The target is a bacterial holo-[acyl-carrier-protein] synthase: MISGHVIGLGCDLCDIARVRGVWERQGDRFLEYTFTPGERAYCLGMRDPVPFLAARFAAKEAVAKAFGTGIGAELGWKSIEVYHGERGEPLVRLDTQGLALLAARGAKGVLLTLSHTDAMAMAVAALVMDPRNQSLV

The starting binder is an antibody Fv: VH: EVKLVESGGGLVKPGGSLKLSCTASGITSNYDVVSWVRQIPEKRLEWVASISPSSKLFYPDSVKGRFTISRDNVRNILYLQMSSLRSEDTALYYCARGSDFEYWGQGTLVTVSS VL: DIVMTQAAFSNPVTLGTSASISCRSTKSVLEDGGIQLLYWYLQKPGQSPQLLIYQATTRASGVPDRFSSSGSGTDFTLRISRVEAEDVGVYYCAQSNDSTRTFGGGTKLEIK

Predicted structure:
């Protein structure tokens, strides 16, 4: 059960064909630049990895938008890892920089949802603050 | 360590054909871009072909329709089939591995002359 | 096609000092996600080219940290601090945007 106040929101649409083009041109260097080892292992286990790579690309953009930073020095591509819970739900793991940024925003976690068609991947991310810790006037 | 060794170069008449090979050892990934790059006698480097992880083929206009890149992923061999050769195709031909050309062979010389 | 332009020669440098080599492209080499598809290579006399820098600023494995690259979009500079005798050769920039790959004409580094 999700509980708390949303203090940041981001979404991203990612053209699967565009991610396919980058992967065709750049191969392993694109994967190394953009995805964690865990994400690469998961996606490359699929018959066609590209829709799954595109979903993670969208997820990283959405999370960065929810923080308000975008992808950059404070929060890089590999600072954000998409993985799965026991029910197959998408989850977000942050590196040390990402966790510091989360704490600085007063958030307890990042929620993520994914959707796709044959052509597009979409992600929505939300930063959630625990309402029990909120001081309001 | 990745090593690349080209072979198949030689002297050929204009209009002729030649097939180059590049053997690779020490390969740890099947998701690399693999390419041919030539160096013209005046020391210009020119990319001439690439094959993507999913075997999509890329060529510049200067060789499109005349050159065909292919590979054998089981044997780790890259090929360049050249046809309708011209004097301007005379060059040292390198194979290169990675989208950034991280690894290069020593090259094989192709001379196109009457 | 994206044309990559370099001067044919650098100013000769004294061993132990810095050198800079410029590269300009006719179009941006920026890819989605902020990846700059610009590369630097060194070809030492009698050798194959070797990768120095990829993705505009990342040093290839085994390349000393005295090599660095800066710039964005269309204008890039390779900087070599503490130039050594073994740095002599021709430096090429290259790009891989838009399914094509093009090289600059090369810049020869000379030691005084």
């Amino acid at each position: 059960m999700i509980s708390g106040h949303v203090i940041g929101l981001g979404c991203d649409l990612c053209d699967i064909a565009r991610v396919r083009g980058v992967w065709e041109r750049q191969g392993d260097r694109f994967l190394e630049y953009t995805f964690t080892p865990g994400e690469r292992a998961y996606c490359l286990g699929m018959r066609d990895p590209v829709p799954f790579l595109a979903a993670r690309f969208a997820a990283k953009e959405a999370v960065a938008k929810a923080f308000g930073t975008g992808i950059g020095a404070e929060l890089g591509w590999k600072s954000i890892e998409v993985y799965h819970g026991e029910r197959g739900e998408p989850l977000v793991r942050l590196d040390t920089q990402g966790l510091a940024l989360l704490a600085a925003r007063g958030a307890k976690g990042v929620l993520l949802t994914l959707s796709h068609t044959d052509a597009m991947a979409m992600a929505v991310a939300a930063l959630v603050m625990d309402p029990r810790n909120q001081s309001l006037v | 360590e990745v090593k690349l060794v080209e072979s198949g170069g030689g002297l050929v008449k204009p209009g002729g054909s030649l097939k180059l090979s590049c053997t690779a050892s020490g390969i740890t990934s099947n998701y690399d871009v693999v390419s041919w790059v030539r160096q013209i006698p005046e020391k210009r480097l020119e990319w001439v072909a690439s094959i993507s992880p999913s075997s999509k083929l890329f060529y510049p206009d200067s060789v499109k329709g005349r050159f065909t890149i292919s590979r054998d992923n089981v044997r780790n061999i890259l090929y360049l089939q050249m046809s309708s050769l011209r004097s301007e195709d005379t060059a040292l031909y390198y194979c290169a591995r990675g989208s950034d050309f991280e690894y290069w062979g020593q090259g094989t010389l192709v001379t196109v002359s009457s | 096609d994206i044309v990559m332009t370099q001067a044919a020669f650098s100013n000769p440098v004294t061993l132990g000092t810095s050198a800079s080599i410029s590269c300009r492209s006719t179009k941006s080499v920026l890819e989605d996600g902020g990846i700059q598809l610009l590369y630097w290579y060194l070809q030492k006399p009698g050798q194959s080219p070797q990768l120095l820098i990829y993705q505009a600023t990342t040093r290839a494995s085994g390349v000393p940290d005295r090599f660095s690259s800066s710039g964005s979009g269309t204008d890039f500079t390779l900087r070599i601090s503490r130039v050594e005798a073994e740095d002599v050769g021709v430096y090429y920039c290259a790009q891989s945007n838009d399914s094509t790959r093009t090289f600059g004409g090369g810049t020869k580094l000379e030691i005084k």

The site is a mostly helical stretch from Arg18 to Thr34, together with Leu44 and Phe57. Binder residues carry H: (heavy chain) or L: (light chain), target residues have no prefix, and numbering is sequential along each chain. All structures and outcomes here are computed, so they are plausible but untested. Each round edits the incumbent, the best design so far.

## Round 1: H:58

Problem: What does H:Phe58→Tyr, in CDR-H2, do?

Solution: Predicted binding is reduced. Both rings only graze Glu24, so local contacts explain little. Elsewhere, L:Glu31 gains a hydrogen bond to Gln26, but H:Val33 and H:Ser99 lose interactions with that residue.

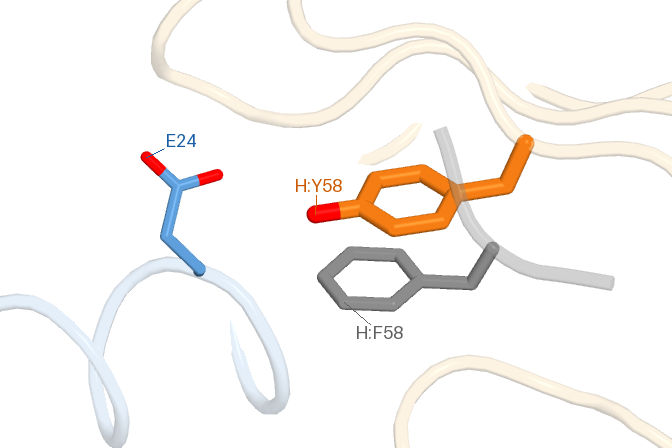
H:Phe58→Tyr beside Glu24, with the old side chain gray, the new one orange and the target blue. These views use one predicted model apiece and draw its polar contacts as dashes; only those that persist from model to model count as bonds in the text.

## Round 2: H:52

Problem: How does H:Ser52→Gly, in CDR-H2, fare?

Solution: It ranks higher and becomes the incumbent. Serine's hydrogen bond to Glu24 disappears, but the H:Ser54 backbone now bonds to Glu24, and H:Asp32 to the Asp28 backbone. Removing the side chain may let the loop settle closer.

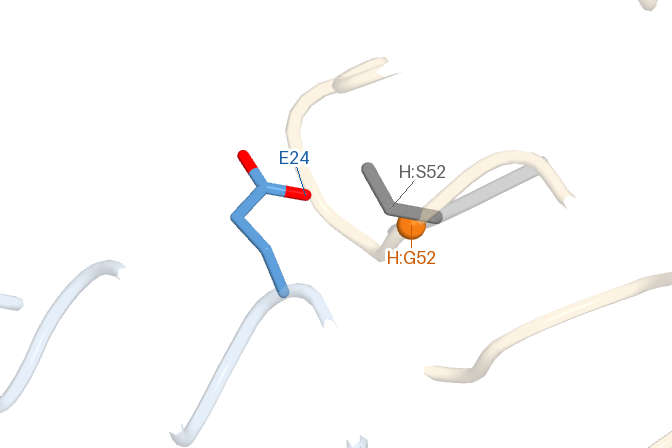
H:Ser52→Gly beside Glu24.

## Round 3: H:100

Problem: What follows from H:Asp100→Asn, in CDR-H3?

Solution: The design is a far poorer predicted binder. Aspartate forms a salt bridge with Arg29, which the similarly sized but neutral asparagine hardly reaches. L:Tyr54 also loses its hydrogen bond to Arg29. The charge appears to anchor this region.

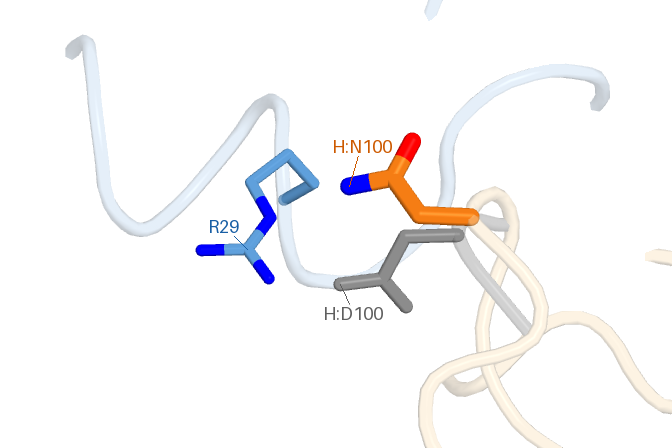
H:Asp100→Asn beside Arg29.

## Round 4: H:32 and L:31

Problem: How do H:Asp32→Tyr and L:Glu31→Lys, in CDR-H1 and CDR-L1, fare together?

Solution: They rank far lower. Tyrosine removes a like-charge pairing with Asp28 but gives up the hydrogen bond to its backbone. The glutamate brushes Val22, Arg25 and Gln26, whereas lysine, possibly repelled by Arg25, makes no lasting contact. Either edit could be responsible.

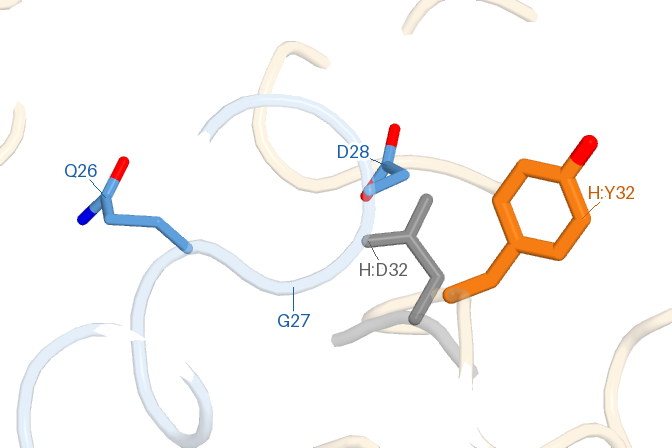
H:Asp32→Tyr near Gln26, Gly27 and Asp28.

## Round 5: H:33

Problem: What is the effect of H:Val33→Tyr, in CDR-H1?

Solution: Predicted binding is greatly reduced. Valine rests against Gln26, but with tyrosine the complex cannot be placed reliably. The ring may be too large, though there are no trustworthy new contacts to confirm this.

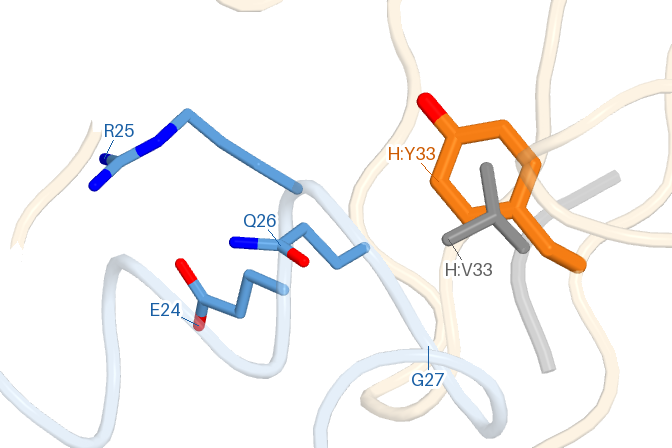
H:Val33→Tyr near Glu24, Arg25, Gln26 and Gly27.

## Round 6: H:58

Problem: Where does H:Phe58→Thr rank?

Solution: It ranks lower. In this incumbent, phenylalanine lies against Glu24 and Arg25. Threonine, probably too short, keeps neither contact, and H:Val33 slips off Gln26.

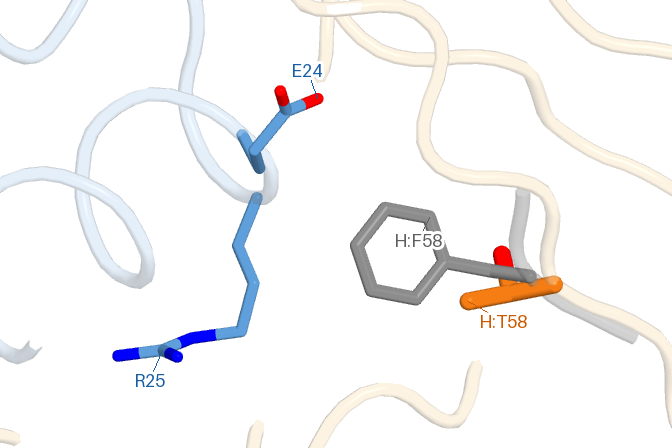
H:Phe58→Thr near Glu24 and Arg25.

## Round 7: L:32 and L:33

Problem: What do L:Asp32→Glu and L:Gly33→Leu, in CDR-L1, do?

Solution: Predicted binding is improved, and both are carried forward. The longer acid trades a salt bridge with Arg18 for one with Arg25, and hydrogen-bonds to Gln26. Where glycine only skims Tyr33 and Trp77, leucine nestles against Phe30 and Phe57, plausibly burying nonpolar surface. The credit cannot be divided.

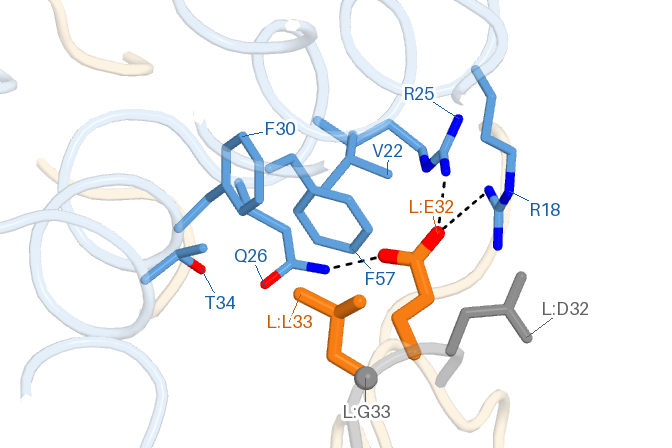
L:Asp32→Glu and L:Gly33→Leu near Arg18, Arg25, Gln26, Phe30 and Phe57.

## Round 8: H:52 and L:35

Problem: What comes of H:Gly52→Met with L:Ile35→Val, in CDR-L1?

Solution: The pair ranks far lower. Methionine adds contact with Glu24, but H:Pro53 leaves Gly27 and H:Asp32 leaves Asp28, suggesting that bulk displaces the heavy-chain loops. Meanwhile, the shorter valine loses isoleucine's contact with Tyr33. Both edits may contribute.

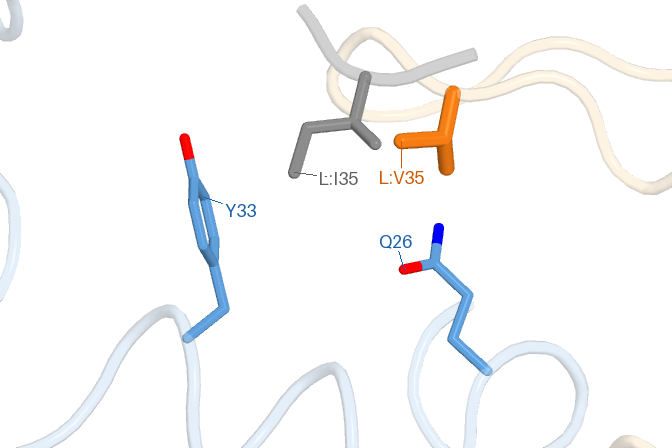
L:Ile35→Val near Gln26 and Tyr33.

## Round 9: H:32 and L:37

Problem: How does H:Asp32→Tyr fare alongside L:Leu37→Asn, in CDR-L1?

Solution: The result is a poorer predicted binder. Tyrosine again touches Asp28 without the backbone hydrogen bond, and asparagine gives up most of leucine's contact with Gln26. This tyrosine is never tested alone, so its own cost is uncertain.

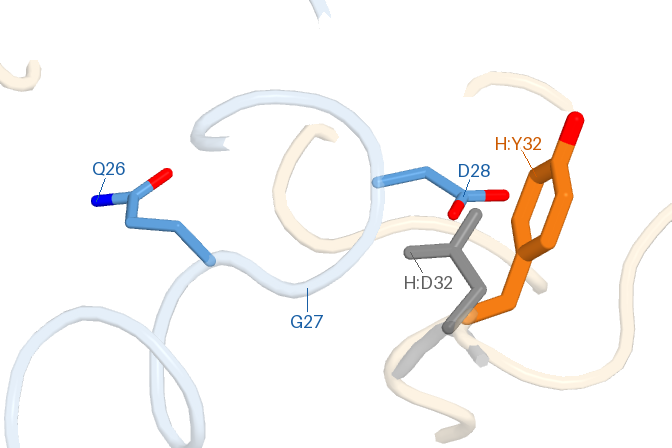
H:Asp32→Tyr near Gln26, Gly27 and Asp28.

## Round 10: L:30 and L:99

Problem: What do L:Leu30→Ser, in CDR-L1, and L:Ser99→Gly, in CDR-L3, do?

Solution: The design ranks higher and becomes the incumbent. Neither old residue holds the target, and of the new ones only glycine grazes it, at Arg25. H:Ser54 gains contact with Glu24 and L:Glu32 with Gln26, while L:Arg101 loses its bond to the Arg25 backbone. The contacts offer no clear explanation, though the loops may shift.

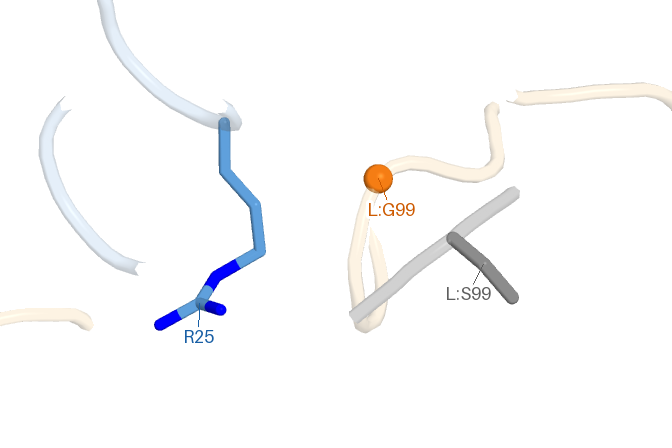
L:Ser99→Gly beside Arg25.

## Round 11: H:100 and L:54

Problem: What happens with H:Asp100→Tyr and the framework edit L:Tyr54→Trp?

Solution: Predicted binding is reduced. The new tyrosine touches Arg29 but cannot form a salt bridge, and tryptophan loses both the hydrogen bond and the packing that L:Tyr54 supplies there. Arg29 seems to prefer its polar partners, although the edits are not separated.

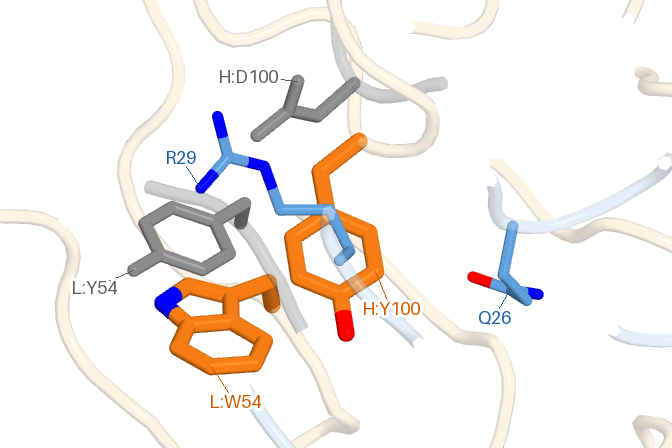
H:Asp100→Tyr and L:Tyr54→Trp near Gln26 and Arg29.

## Round 12: H:102

Problem: What does H:Glu102→Thr, in CDR-H3, do?

Solution: Predicted binding is essentially unchanged, and the incumbent stays. A hydrogen bond replaces the salt bridge to Arg29, and H:Ser29 gains a bond to Asp28. With H:Asp100 present, this charge appears dispensable.

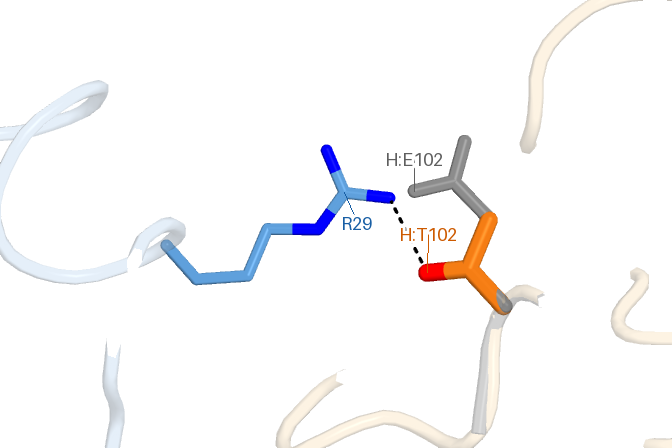
H:Glu102→Thr beside Arg29.

## Round 13: H:33

Problem: How does H:Val33→Ser compare?

Solution: It ranks lower. Serine loses valine's contact with Gln26 and only brushes Glu24 and Gly27, while H:Asp32 leaves Asp28. Taken with the tyrosine result, this suggests a snug space suited to a small hydrophobic side chain.

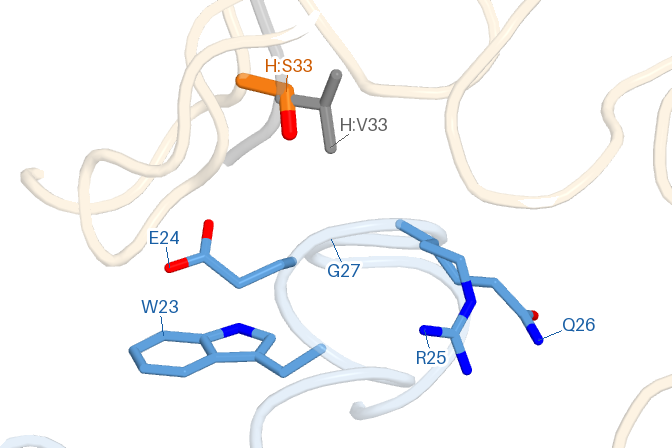
H:Val33→Ser near Glu24, Gln26 and Gly27.

## Round 14: H:58

Problem: What is the outcome of H:Phe58→Met?

Solution: It ranks about level, so phenylalanine stays. Methionine loses Arg25 and only skims Glu24, but H:Ser54 gains contact with Trp23 and L:Arg101 regains its bond to the Arg25 backbone, perhaps compensating. Since tyrosine and threonine rank lower, nonpolar character may matter more than a ring.

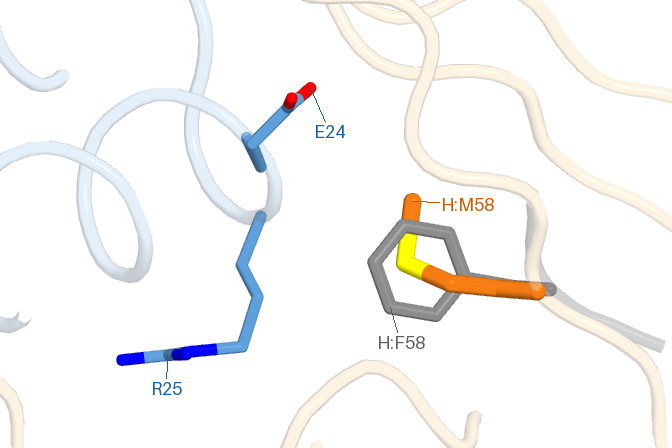
H:Phe58→Met near Glu24 and Arg25.

## The resulting design

The best design comes from round 10 and ranks far higher than the start, with a confidently predicted interface. It carries H:Ser52→Gly, L:Leu30→Ser, L:Asp32→Glu, L:Gly33→Leu and L:Ser99→Gly.

Its sequence is: VH: EVKLVESGGGLVKPGGSLKLSCTASGITSNYDVVSWVRQIPEKRLEWVASIGPSSKLFYPDSVKGRFTISRDNVRNILYLQMSSLRSEDTALYYCARGSDFEYWGQGTLVTVSS VL: DIVMTQAAFSNPVTLGTSASISCRSTKSVSEELGIQLLYWYLQKPGQSPQLLIYQATTRASGVPDRFSSSGSGTDFTLRISRVEAEDVGVYYCAQSNDGTRTFGGGTKLEIK

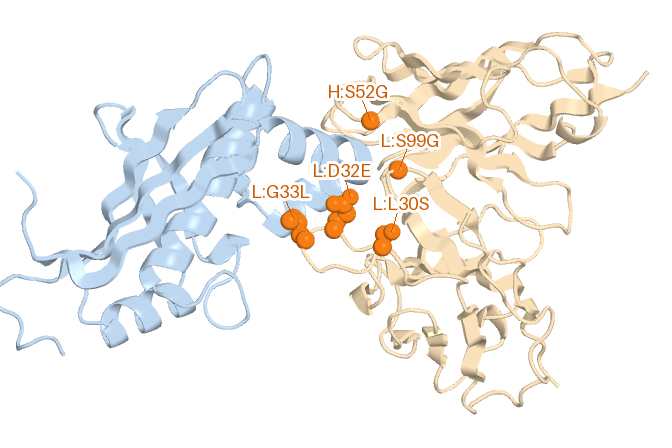
The whole final complex, with the target pale blue, the binder pale orange and side chains that differ from the start as orange spheres.

## What this target wants

The predictions favor an acid at H:100 facing Arg29, supported by L:Tyr54, while H:102 tolerates neutral threonine. Around Glu24, they favor glycine at H:52, backbone hydrogen bonds from H:54 to H:56, and a large nonpolar residue at H:58. Gln26 suits a compact valine at H:33, with L:Leu37 and H:Ser99 alongside. H:Tyr31 covers Trp23 and Leu44 in the modelled complex.

Evidence from paired edits is less specific, but it favors glutamate at L:32 for Arg25, leucine at L:33 for Phe30 and Phe57, isoleucine at L:35 for Tyr33, aspartate at H:32 for the Asp28 backbone, and small residues at L:30 and L:99.

The predictions argue against neutralizing H:100 and against placing tyrosine or serine at H:33, or tyrosine or threonine at H:58. More tentatively, they disfavor bulk at H:52 and a positive charge at L:31.